The target was a bacterial response regulatory domain-containing protein.

Target sequence: MNMASVLIADDDSGFLVSLSIALRREGYEVWAAENSEEALNLLDAHSFDFMMIDIRLGPLLGVELAEWALLRKPQLPVIFMSAYPYGELEGRMRRVTPLPVLEKPFDVGQVNTVMTNPVESRH

Starting nanobody binder, numbered sequentially along the chain: QVQLQESGGGLVQAGGSLRLSCAASGTTLRIVLSGWYRQAPGKERELVAGINSDGSTIYADSVKGRFTISRDNAKNTVYLQMNSLKPEDTAVYYCAVVMRSPVNPGRFDRYWGQGTQVTVSS

All structures and binding effects described here were predicted by computation, not measured in a laboratory.

## Mutant 1: F108Y

The binder substitution F108Y, in CDR3, scored about level with the starting design, which remained the reference (the best design so far). F108 lay against the target's L70, P74 and V96, with its backbone hydrogen-bonded to Q75. Tyrosine kept all this and added hydrogen bonds to the target backbone at R95, V96 and T97. Those bonds may only have repaid the cost of taking a hydroxyl out of water.

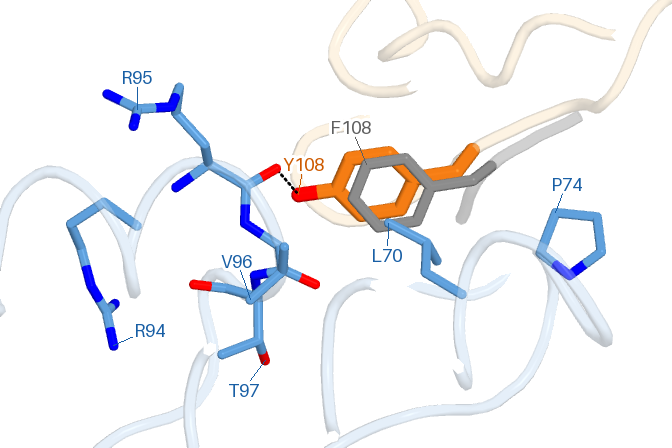
F108Y, with the old side chain in gray, the new one in orange and target residues, including L70, P74 and V96, in blue. Each close-up shows one of several predicted models, with close polar atoms joined by dashes; the discussion ignores those that don't recur across predictions.

## Mutant 2: R100K

R100K, also in CDR3, had an essentially neutral predicted effect and was not kept. The arginine only grazed the target's R94 and R95, and the lysine, also positive, only grazed R95.

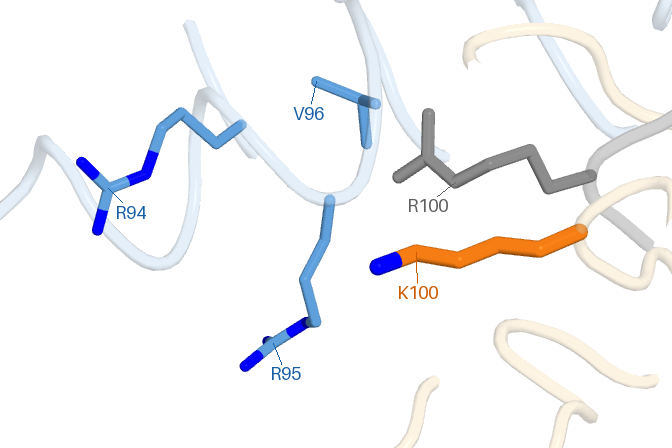
R100K beside target R94, R95 and V96.

## Mutant 3: S56R

The predicted effect of S56R, in CDR2, was positive, and this mutant became the reference. Serine had scarcely reached the target's E64, W68 and R92. The longer arginine lay against E64 and formed a salt bridge with it. That charge pairing probably accounted for the gain, although contacts also shifted elsewhere: binder N52 met target W68, while binder F108 lost target P74.

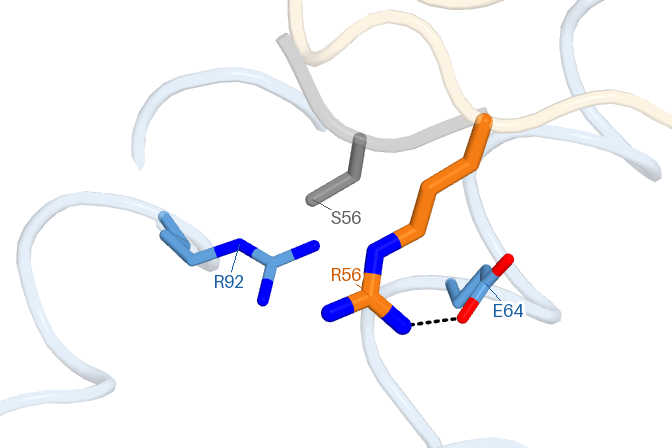
S56R with target E64 and R92.

## Mutant 4: F108D

F108D scored below the reference. Phenylalanine had rested on the target's L70 and V96 and bonded to Q75 through its backbone, whereas aspartate found no lasting contact and the binder shifted on the target. A negative charge was probably a poor match for this largely nonpolar patch.

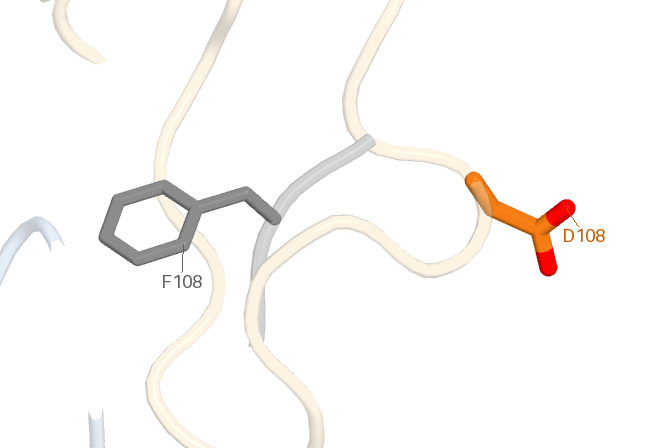
F108D, with the old binder overlaid on the new pose and no target residue near enough to draw.

## Mutant 5: I58Y

I58Y, in CDR2, scored above the reference and was carried forward alongside S56R. Isoleucine had leaned on the target's W68. Tyrosine held that contact, extended to target L40 and hydrogen-bonded to target R72. A broad ring with a polar tip seemed well suited to a spot where nonpolar side chains lay next to a charged one.

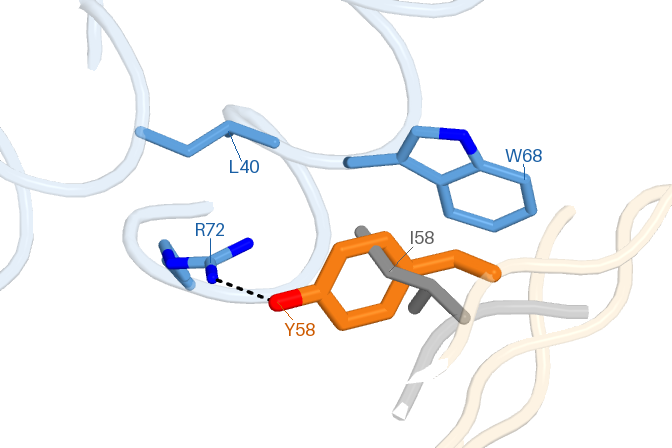
I58Y among target L40, W68 and R72.

## Mutant 6: R56S

Restoring the original serine with R56S had a negative predicted effect. The salt bridge to target E64 disappeared, leaving only glancing contact with E64 and W68. The binder's arginine was apparently worth having even though it sat near the target's positively charged R92, and it stayed in the reference.

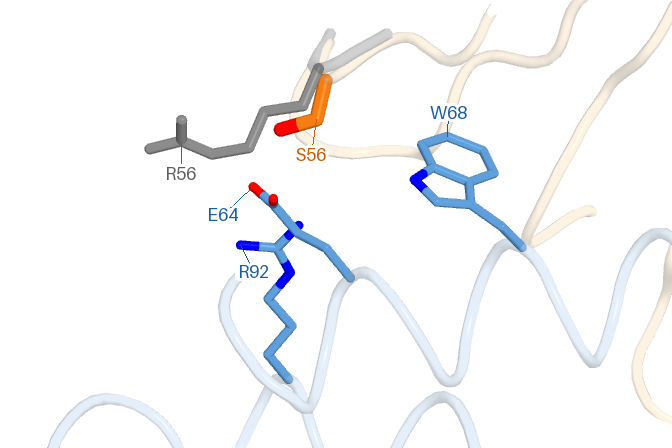
R56S near target E64, W68 and R92.

## Mutant 7: L33Y/G50F

L33Y/G50F, spanning CDR1 and CDR2, scored far below the reference. Binder L33 had nestled against the target's E67, L70 and L71, while binder G50 lightly brushed W68 and L71. The mutant could not be placed reliably on the target, so its contacts were unknown. The added rings may have overcrowded a close fit, but neither could be blamed individually.

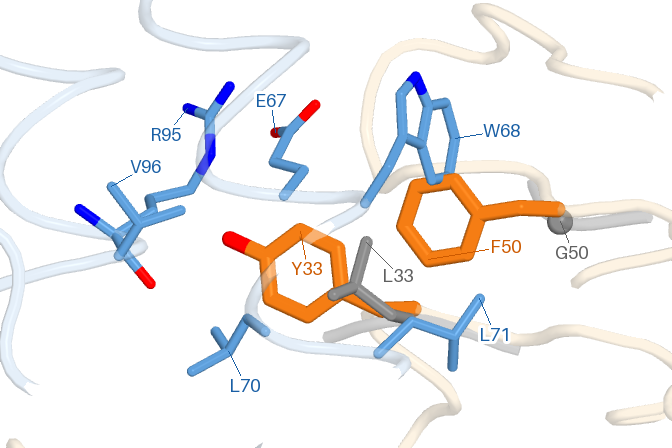
L33Y/G50F overlaid on the reference pose, with target residues including E67, W68, L70 and L71.

## Mutant 8: G35K/T57M

For G35K/T57M, the predicted effect was strongly negative. G35 in CDR1 had made only faint contact with target L71, as had T57 in CDR2 with target W68. No dependable binding arrangement emerged for the mutant. A long lysine might not have fitted where glycine faced L71, though the methionine could also have contributed.

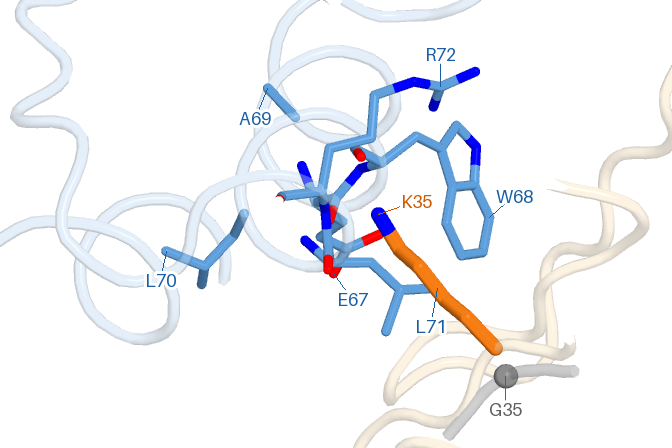
G35K overlaid on the reference pose, beside target residues E67 through R72.

## Mutant 9: N52I

N52I, in CDR2, put the score far below that of the reference. Asparagine had hydrogen-bonded to the target's E67. Isoleucine pressed against target E64, E67 and W68 but had no polar group to offer the glutamates, a likely source of the penalty. Binder S53 took up hydrogen bonding to E67, yet binder D54 came near the like-charged E64, and binder Y58 lost its contact with L40 and its bond to R72.

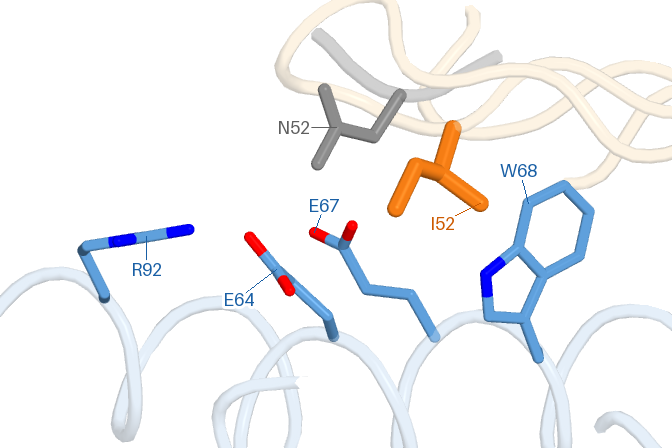
N52I with target E64, E67, W68 and R92.

## Mutant 10: L33I/I51R

L33I/I51R had a large negative predicted effect, which the contacts did not explain. In CDR1, I33 kept leucine's contacts with target E67, L70 and L71 and added W68. In CDR2, position 51 hardly met target W68 as either isoleucine or arginine.

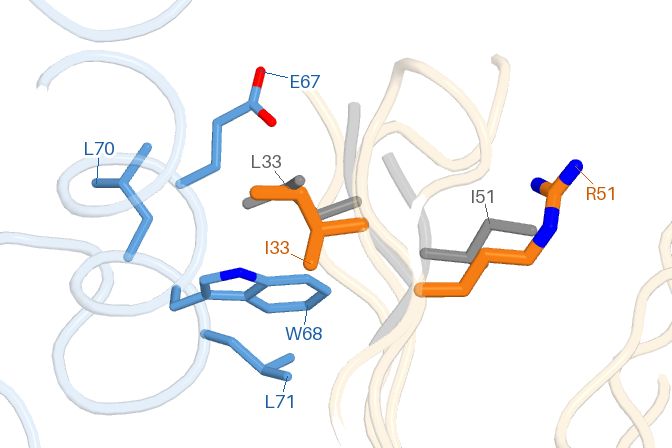
L33I/I51R with target E67, W68, L70 and L71.

## Mutant 11: Y58A

Trimming the binder's tyrosine with Y58A gave a score far below the reference. Alanine still touched target W68, but it could neither reach L40 nor hydrogen-bond to R72. These were the interactions that I58Y had introduced, which strengthened the case that they mattered.

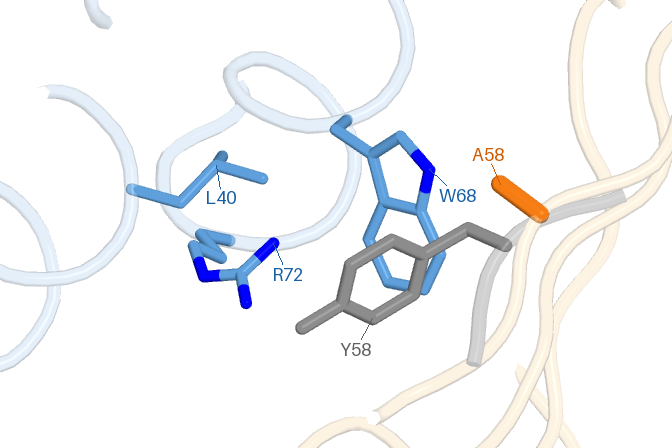
Y58A facing target L40, W68 and R72.

## Mutant 12: V98P

V98P, in CDR3, left the score about unchanged and was not adopted. Proline covered target L70 and L71 just as valine had, suggesting that either compact nonpolar residue would serve. Nearby, binder R100 and R107 gained hydrogen bonds to the target backbone, while binder R110 lost its bond to target R72.

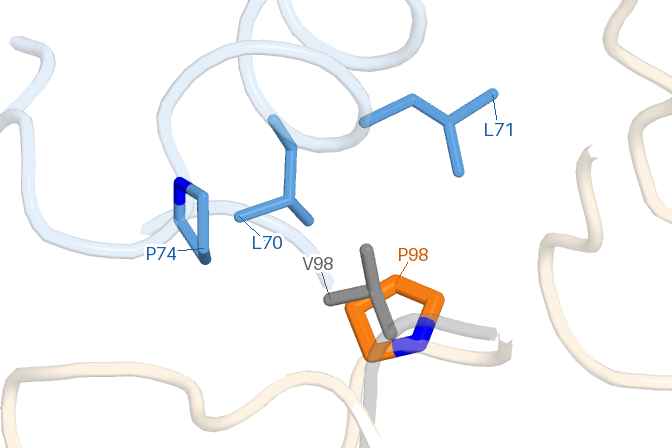
V98P next to target L70, L71 and P74.

## Mutant 13: Y58F/F108Y

The predicted effect of Y58F/F108Y was negative. Binder F58 lay against target L40, W68 and R72, but without a hydroxyl it lost the hydrogen bond to R72. Binder Y108 kept phenylalanine's contacts and bonded to the backbone of target R95. Because F108Y alone had been neutral, albeit in the starting design, the missing hydroxyl at position 58 was the likelier cause.

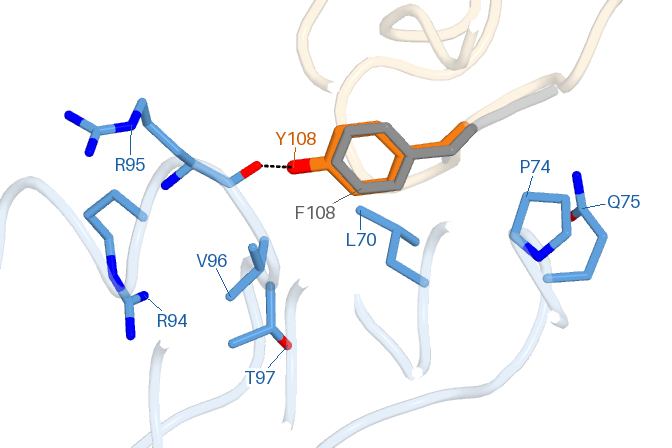
F108Y with target residues including L70, Q75, R95 and V96.

## Mutant 14: R107Y/F108N

R107Y/F108N, at adjacent CDR3 positions, scored above the reference, and both substitutions were carried forward. Position 107 gave up a salt bridge to target E120 for a passing contact with Q75. N108 let go of target L70 and V96, settled against P74 and hydrogen-bonded to its backbone, while retaining the bond to Q75. Binder V98 also reached P74, and binder R100 bonded to the backbone of target R94. The loop may have fitted better around P74, but neither substitution was tested alone.

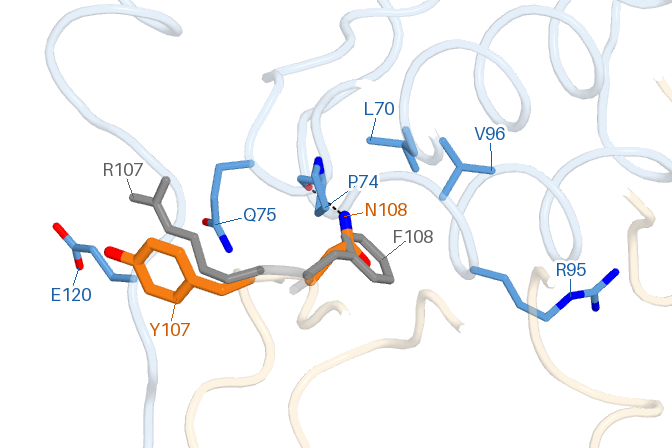
R107Y/F108N with target residues including L70, P74, Q75 and E120.

## Mutant 15: Y58R/R100D

Y58R/R100D scored below the new reference. Binder R58 formed a salt bridge with target E37, and binder D100 formed another with target R95, replacing the bond to R94's backbone. However, position 58 lost L40 and now held a positive charge near its former partner R72. The binder also shifted, taking its L33 and V98 off target L71. The new charge pairs apparently did not make up for those losses.

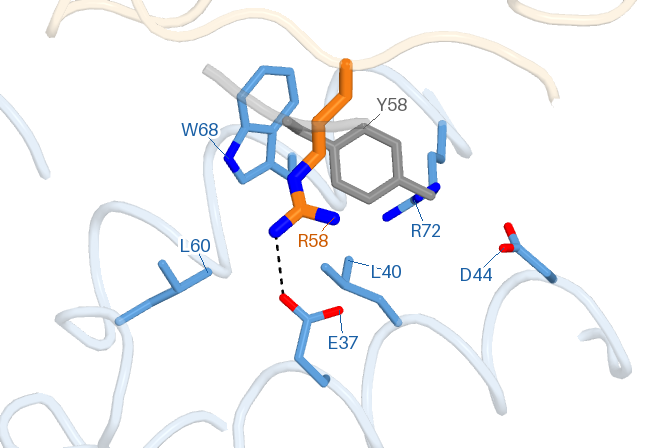
Y58R with target residues including E37, L40, W68 and R72.

## Mutant 16: G35L

G35L, in CDR1, had a strongly negative predicted effect. Glycine had only skimmed target L71, and with leucine in its place no trustworthy complex was predicted. Together with G35K/T57M, this suggested that there was little room here for a large side chain, whether charged or nonpolar.

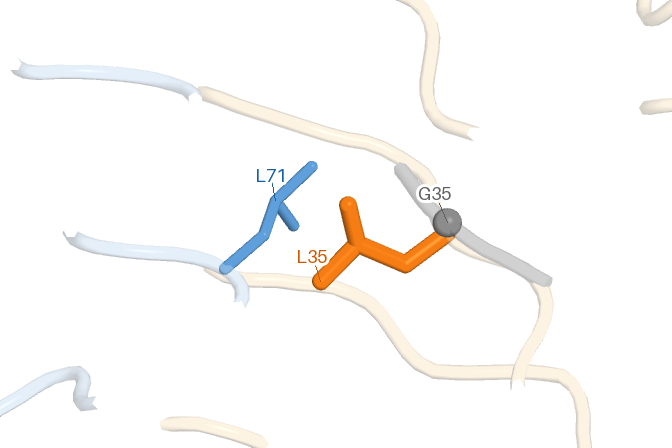
G35L overlaid on the reference pose, beside target L71.

## Mutant 17: N52F/Y58F

The CDR2 pair N52F/Y58F scored far below the reference. Binder N52 and Y58 had hydrogen-bonded to target E67 and R72, respectively, which phenylalanine side chains cannot do. Losing those polar groups was a plausible cause, in line with N52I and Y58F/F108Y, but the mutant's placement was too uncertain to reveal any contacts.

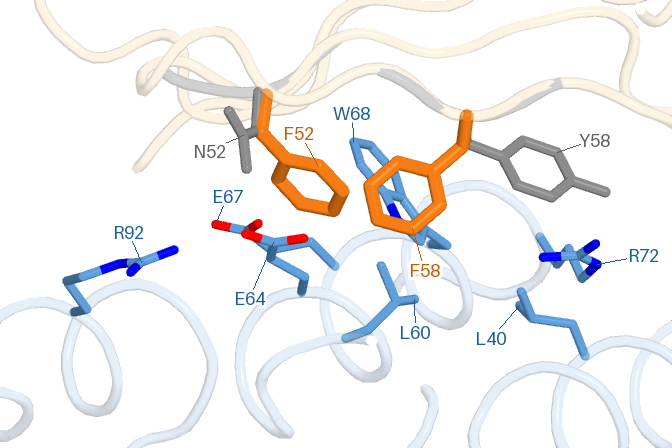
N52F/Y58F overlaid on the reference pose, with target residues including L40, E67, W68 and R72.

## Mutant 18: Y58R

On its own, Y58R had a large negative predicted effect. Arginine stayed against target W68 and paired with E37, but lost tyrosine's contact with L40 and bond to R72. Farther away, binder V98 lost target P74, and binder N108 lost its hydrogen bond there. The salt bridge again seemed a poor trade for tyrosine's fit. The milder drop with Y58R/R100D suggested that R100D had offset part of the damage.

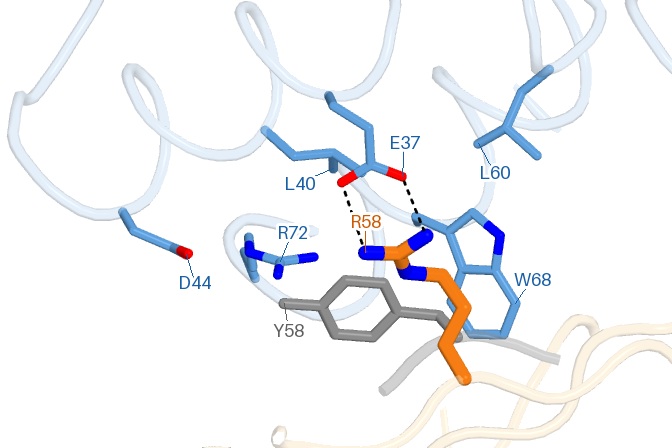
Y58R amid target residues including E37, L40, W68 and R72.

## The final design

The best design was mutant 14, which carried S56R/I58Y/R107Y/F108N. It scored far above the starting nanobody, and its interface was predicted with confidence.

Final sequence: QVQLQESGGGLVQAGGSLRLSCAASGTTLRIVLSGWYRQAPGKERELVAGINSDGRTYYADSVKGRFTISRDNAKNTVYLQMNSLKPEDTAVYYCAVVMRSPVNPGYNDRYWGQGTQVTVSS

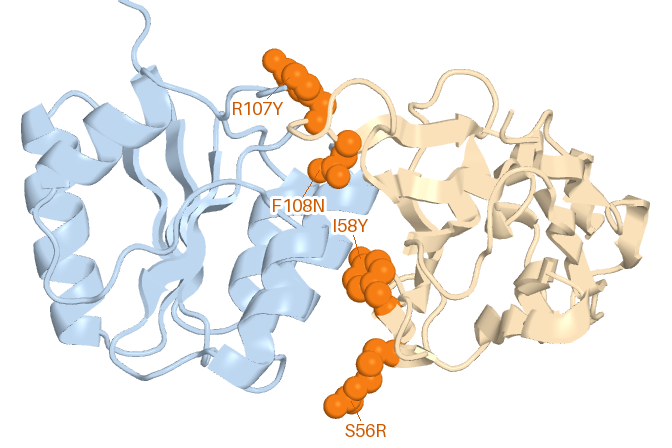
The final complex, with the target in pale blue, the binder in pale orange and side chains that differ from the start as orange spheres.

## What this target wants from a binder

The predictions favored nonpolar cover over the target's helical L71, surrounded by well-placed polar groups. Binder L33, Y37, L47 and V98 supplied that cover, with proline also tolerated at 98. The clearest preferences lay in CDR2, facing the same helix: arginine at 56 to pair with target E64, asparagine at 52 to hydrogen-bond to E67, and tyrosine at 58 to span L40 and W68 while bonding to R72.

In CDR3, the predictions favored Y107 and N108 as a pair, with N108 engaging the target's loop at P74 and Q75. Binder R110 bonded to the backbone of target L71 and R72, and binder D54 paired with target R92, though neither position was varied.

The substitutions to avoid, according to the predictions, were a large side chain at binder position 35, a nonpolar one at 52, serine at 56, aspartate at 108 and the tested replacements for tyrosine at 58, even when they offered a new salt bridge. L33Y/G50F and L33I/I51R were also strongly disfavored as pairs.